Refining an antibody Fv against a Chitinophaga Aha1-like protein

The target was the Activator of Hsp90 ATPase homologue 1/2-like C-terminal domain-containing protein from Chitinophaga, possibly just one domain of it.

Target sequence: MRKLFIEKAIIIDAHISDVWKVLTDPQLNKQWIQEWWPELETLEADWRPGGHVVWKLKDGQTGADGKVTIADPYTMLSFSFRINEPNTSKQEIITYKLEERDNHTYLLVTVGDYGDTPEHELCYPGAVESWDLSLPKIKALSEK

The starting design was an Fv whose heavy (HC) and light (LC) variable domains are numbered sequentially along each chain.

Starting design: VH: DVQLQESGPSLVKPSQTLSLTCSVTGDSSTYHSISWIRKFPGNRLEYMGYVSFDGDTNYNPSLKSRISITRDTSKNQYYLDLNSVTTEDTATYYCANMIKPYWGQGTLVTVSA VL: DIVLTQSPATLSVTPGNSVSLSCRASQSVGSSLHWYQQKSHESPRLLIKAASTRLSGIPSRFSGSGSGTDFTLSINSVETEDFGMYFCQQRGNFNLTFGGGTKLEIK

Structure prediction before any mutation:
């Protein structure tokens, strides 16, 4: 199948540690994910290699889960993301890369592969739009 | 509370350019993704296109030769231009974010000689 | 283009009765099918996202089902506030399309 990845970058006028906190802290993470997923209630996360990450919904069910593969503080975080749907083989790898630039932080988000099956590719447009909502919110939260 | 408001002329002559503005208020953020949708007489809805928070655009292929969606982030305004209109472009025009979601109230534009 | 065909075009119902509205896609959209309500002189209101997920604030009498090409919006015990237009929308590709709509009216 063809490779199909979201690859989006944003410049944030904040210290890299503030950006890292917005990406990983459960209360802050909730705020930018709720831009597209208002049903989200809480994040339970162990941000270490092999750790589990669980997004729980307001109705008490698991909305998504994942496993951390890379956790290099203030530099790189990579984890699987499986939204809870009938097809349980469908998951993405989300990767954040951070670089410090003269009191700015460069954040690169890579998500995929959406092109591994035709069924998974149907999720790509909605995912792109969800990240178009989340990235500006991540920036705003970081700069507070 | 994010609020969207469409503005522009209510009457446009055939062959002219239809130009509408979507003004965003009630949010301190200037980073929005905005779609334009229209409803024809007879209640048919058509997606026209969108502009992402970083300025990328996507257009309905049936309109791609005539449409332009632009923005001025300093004014928190988003613009629709539709060139070479005909009476078939008479519709109520909405700006929206369809995911969050939030929608403007819509503005009726009539194309008539 | 992915064509969405809604049926029936008009559905007359006495308040208190239940109805089902159909949306059929010309090709599979997976679960990327959404339902909107639009009342006279109002903007479209999203009811159901991703085939079956009801948005916060939407009454529980609304439910959605289906996947692939065949989708249903059900309204149990229709209330007078429910009358209006209902549209399905697919988001399986970037060229988003709507169905032609079903008008729900009082019998």

Residues marked HC or LC are the binder's; unmarked ones are the target's. All structures and binding verdicts here were computed, and none was checked by experiment.

The Fv sat mainly across the helical stretch from L122 to P136. LC F94 rested on Y124, P125 and V128, HC F53 on D132, L135 and P136, and HC Y31 on P136 and K139. HC I99 met W36 and L133, which HC N97 also touched. Salt bridges joined HC K100 to E35, LC K49 to E39 and LC R91 to E129. HC Y50 hydrogen-bonded to D132, and LC S32 to the L122 backbone. Each round changed the best design so far, called the parent.

1. HC S33G was, by prediction, a large setback. The serine, in CDR-H1, had only grazed D132, yet the variant could not be placed confidently on the target. So slight a contact does not explain this; glycine may have loosened the loop.

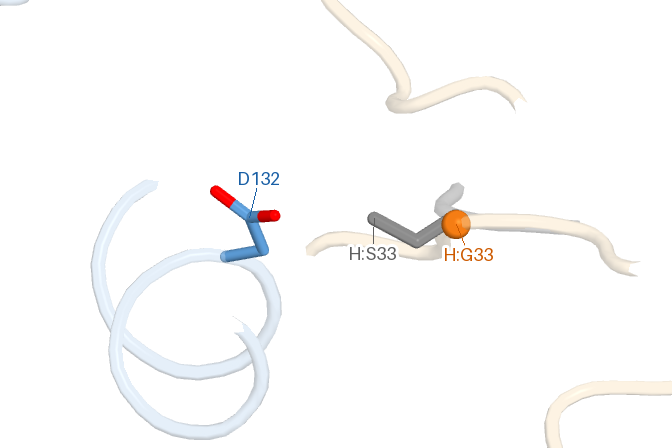
HC S33G beside target D132, with the old side chain gray, the new one orange and target residues blue. The close-ups each come from a single predicted structure, whose polar contacts are dashed; the text goes by what most predictions agree on, which may be fewer bonds.

2. With HC S33Y/LC L55H, predicted binding was greatly diminished. The old residues had brushed D132 and E39, respectively, and no reliable pose emerged. Tyrosine may have crowded the helix, though the CDR-L2 histidine could also have been responsible.

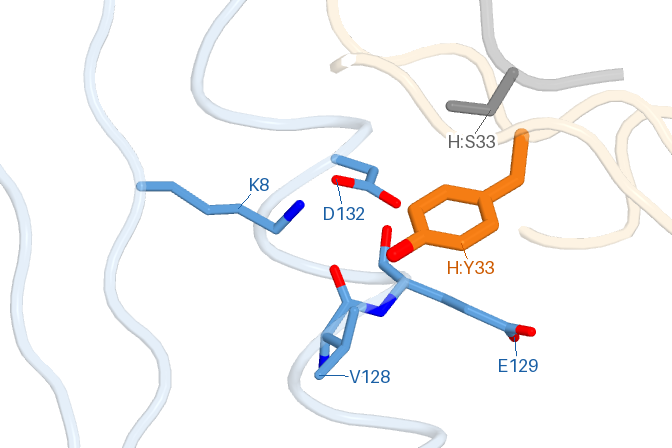
HC S33Y with target K8, V128, E129 and D132.

3. Changed by LC G92N/F94N, the binder was expected to bind far less strongly. In CDR-L3, the glycine had lain lightly against L122 and P125, while the phenylalanine covered Y124, P125 and V128. The variant had no dependable pose, plausibly because a small polar amide cannot cover that nonpolar patch.

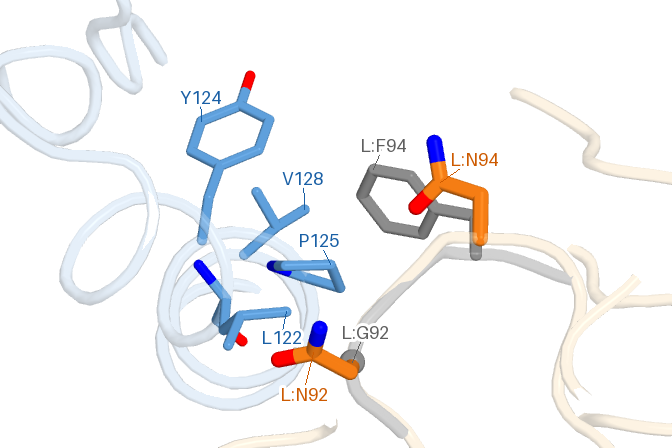
LC G92N/F94N with target L122, Y124, P125 and V128.

4. When the binder took on HC F53R/LC K49T, its modelled engagement was severely impaired, leaving its position uncertain. The pair put a charge where the CDR-H2 ring had met L135 and P136, and removed the framework lysine that paired with E39. Either loss could have mattered.

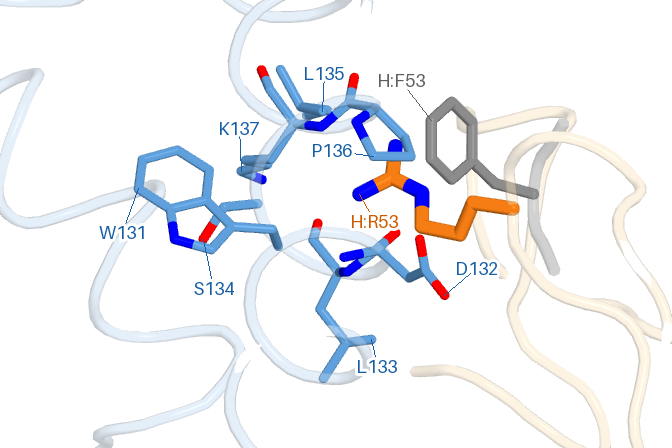
HC F53R with target D132, L135, P136 and their neighbours.

5. For HC N97D/LC N93D, predicted affinity fell far below the parent's. The asparagines had packed against L133 and skimmed P125, respectively, and no convincing complex formed. Two new carboxylates probably suited neither those nonpolar partners nor the acidic surface nearby.

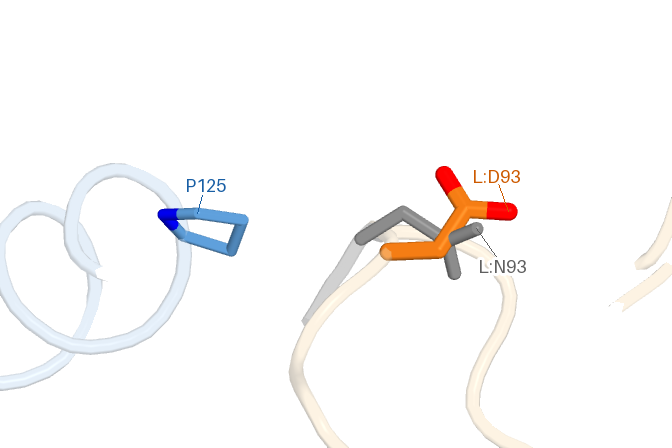
LC N93D beside target P125.

6. Next came HC S29N/S52G, which enhanced predicted binding and became the parent. In CDR-H1, the asparagine just reached P136, where serine had lacked a steady partner. The CDR-H2 glycine grazed D132 as before, while neighbouring HC F53 gained packing on I10. The loops may have settled more closely, but neither change was tested alone.

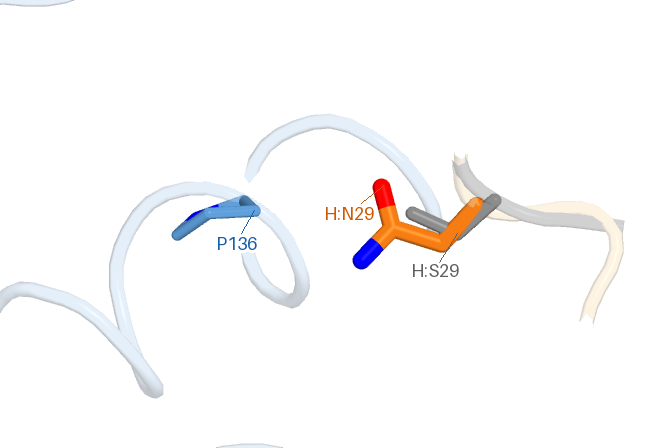
HC S29N beside target P136.

7. HC S33A/I99P amounted to a major predicted setback. Alanine still brushed D132. In CDR-H3, proline kept the isoleucine's current contacts with E129 and L133 but lost W36. New contacts, HC K100 with L133 and LC K49 with the W36 backbone, did not compensate. The lost packing was a plausible cause, although every replacement of HC S33 had also belonged to a poor variant.

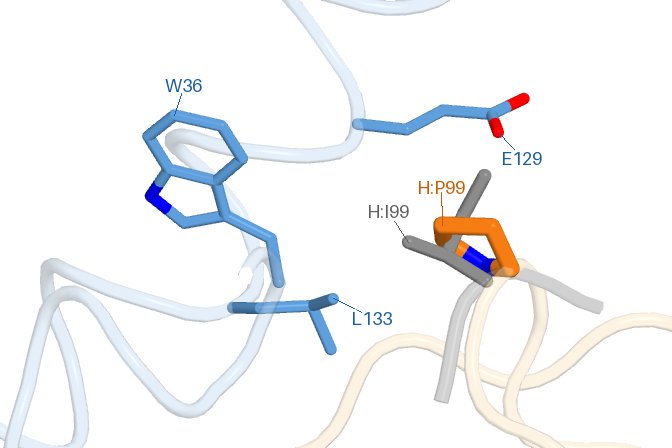
HC I99P with target W36, E129 and L133.

8. In mutant HC F53K/LC K49I, computed binding was sharply diminished, with no trustworthy pose. Gone were the ring against I10, D132, L135 and P136 and the lysine bridging to E39. As in round 4, the two losses could not be separated.

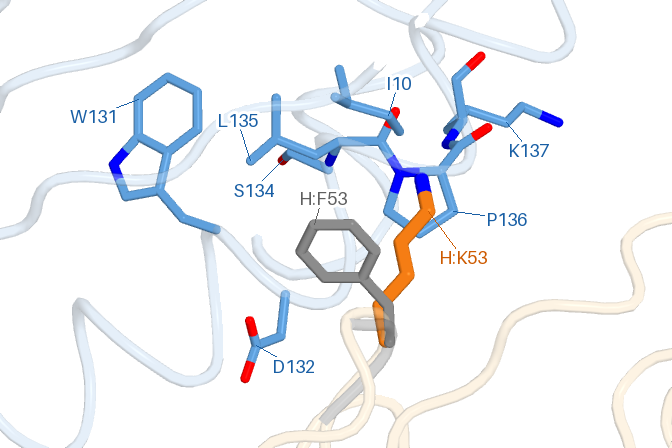
HC F53K with target I10, D132, L135 and P136.

9. With HC F53K/LC V29N, the binder was predicted to bind much less strongly, again without a settled pose. The CDR-L1 valine had only skimmed L122, and LC K49 was intact this time. That pointed to the HC F53 pocket preferring a ring to a flexible cation, though the asparagine may have contributed.

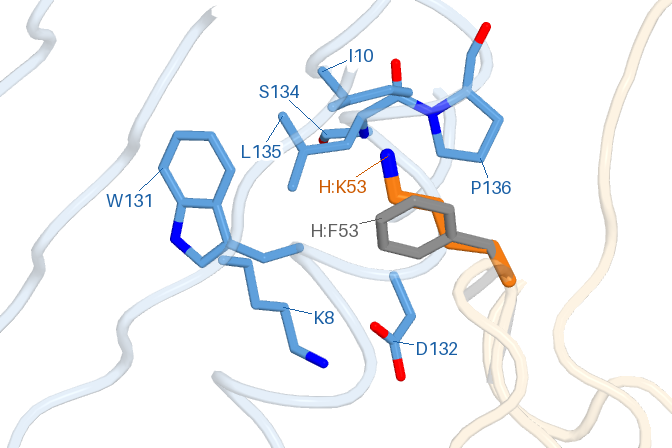
HC F53K with target K8, I10, D132, L135 and P136.

10. Once the binder carried LC R91S/N93T, its expected engagement was badly impaired, and it could not be placed reliably. The arginine had bridged to E129, while the asparagine merely brushed P125. Serine was probably too short to partner the glutamate.

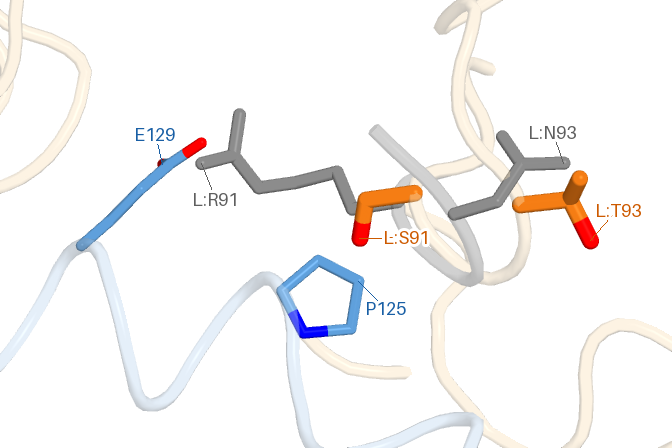
LC R91S/N93T with target P125 and E129.

11. Variant HC I99V/LC S32F had higher predicted affinity than the parent and replaced it. Valine kept W36, E129 and L133, and HC K100 added packing on L133. In CDR-L1, serine had by then only grazed L122, whereas phenylalanine lay against both L122 and C123. This extra nonpolar coverage was a likely, though unisolated, source of the gain.

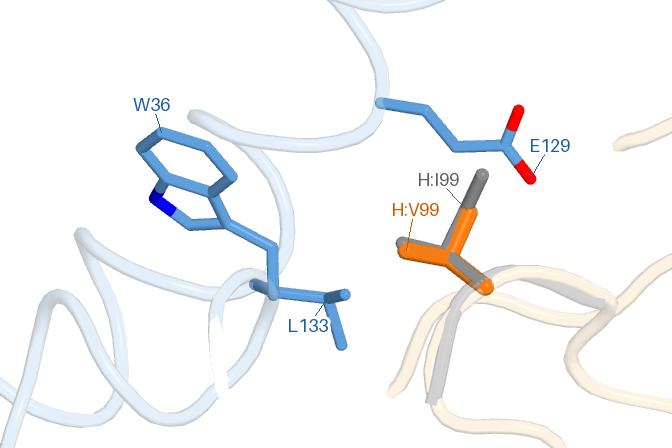
HC I99V with target W36, E129 and L133.

12. The next pair, LC V29L/G92R, greatly diminished modelled binding and gave no credible pose. Both old residues had lightly touched L122, and the glycine also P125. Together with round 3, this suggested little room for a side chain at LC position 92.

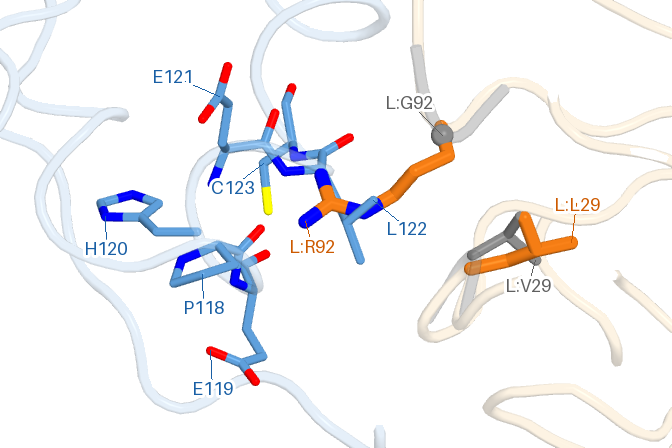
LC V29L/G92R with target residues P118 through C123.

13. HC S35D/N97G was computed to be a large setback. The serine had lacked a steady partner, and glycine gave up the asparagine's now faint touch on L133. The Fv adopted a different pose, with the aspartate bridging to R48 but close to like-charged D46. That salt bridge came with a different arrangement, so it was no addition to the parent's interface.

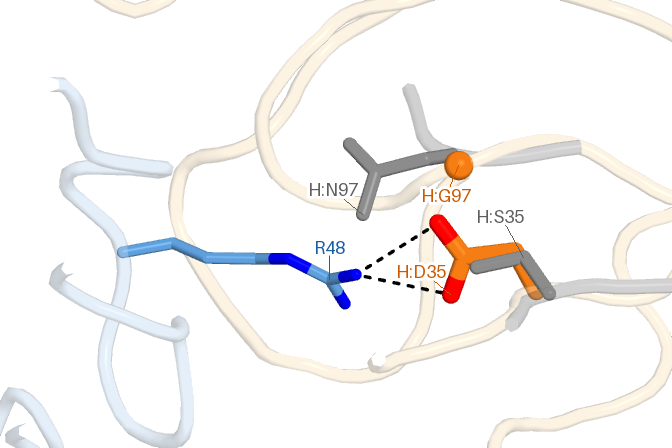
HC S35D/N97G with target R48, the earlier binder laid onto the variant's pose.

14. In mutant LC L96Y, predicted binding was enhanced, making it the parent. The CDR-L3 leucine had made no steady contact; tyrosine packed on P125 and E129 and hydrogen-bonded to E129. LC R91 lost its bridge to that glutamate, while HC D56 gained one to K8. This single change earned the credit, presumably by offering both a ring and a hydroxyl.

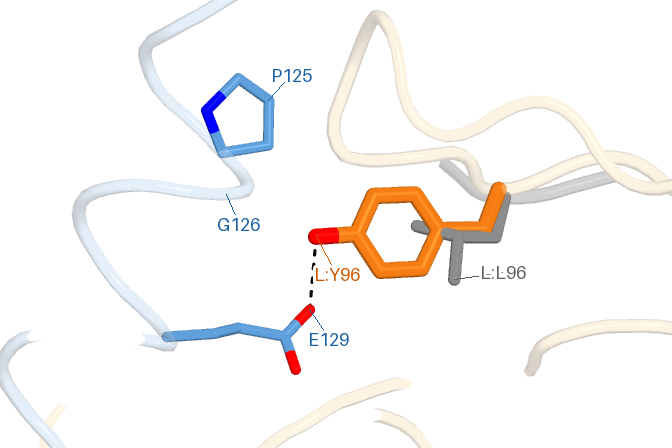
LC L96Y with target P125, G126 and E129.

15. Given LC V29W/F94M, the binder was expected to bind less strongly. Tryptophan packed on L122, which valine had only brushed, but LC F32 lost that contact. Methionine kept none of the phenylalanine's hold on Y124, P125 and V128. HC K100 also left L133, and the restored bridge from LC R91 to E129 did not make up the difference. As in round 3, the ring seemed hard to replace.

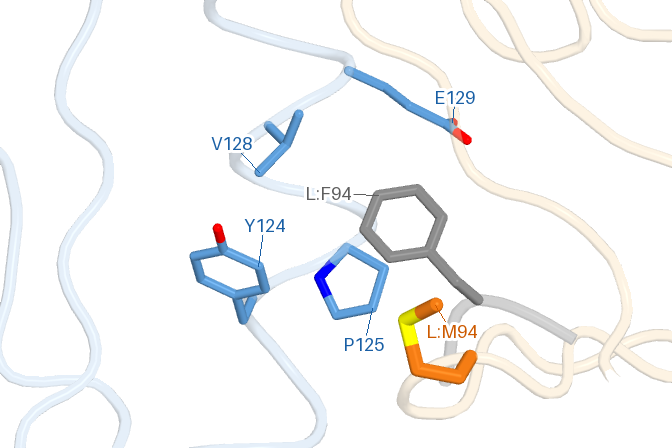
LC F94M with target Y124, P125, V128 and E129.

The best design was that of round 14, carrying HC S29N/S52G/I99V and LC S32F/L96Y. Its modelled interface was confident, and it ranked far above the start.

Final design: VH: DVQLQESGPSLVKPSQTLSLTCSVTGDSNTYHSISWIRKFPGNRLEYMGYVGFDGDTNYNPSLKSRISITRDTSKNQYYLDLNSVTTEDTATYYCANMVKPYWGQGTLVTVSA VL: DIVLTQSPATLSVTPGNSVSLSCRASQSVGSFLHWYQQKSHESPRLLIKAASTRLSGIPSRFSGSGSGTDFTLSINSVETEDFGMYFCQQRGNFNYTFGGGTKLEIK

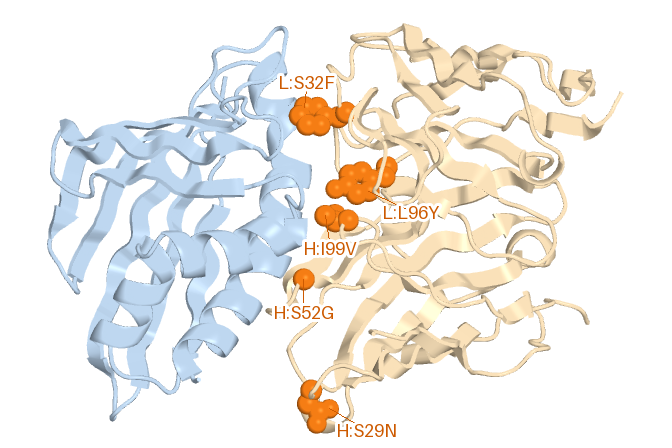
The final complex, with the target pale blue, the binder pale orange and side chains differing from the start as orange spheres.

The predictions favored aromatic rings along the target's helical face: LC F32 on L122 and C123, LC F94 on Y124, P125 and V128, LC Y96 on P125 and E129, and HC F53 on I10, L135 and P136. A branched aliphatic residue at HC position 99 suited W36 and L133. Tyrosine hydroxyls at LC position 96 and HC position 50 served E129 and D132. Complementary charges completed the interface, with HC K100 facing E35, LC K49 facing E39, and HC D54 and D56 facing K8, although HC D54 also lay near like-charged D132.

The predictions disfavored replacing HC S33. On the less certain evidence of paired changes, they also argued against giving up the HC F53 or LC F94 rings, removing the charges of LC K49 or R91, enlarging LC G92, putting proline at HC position 99, and adding acids near the target's nonpolar patches.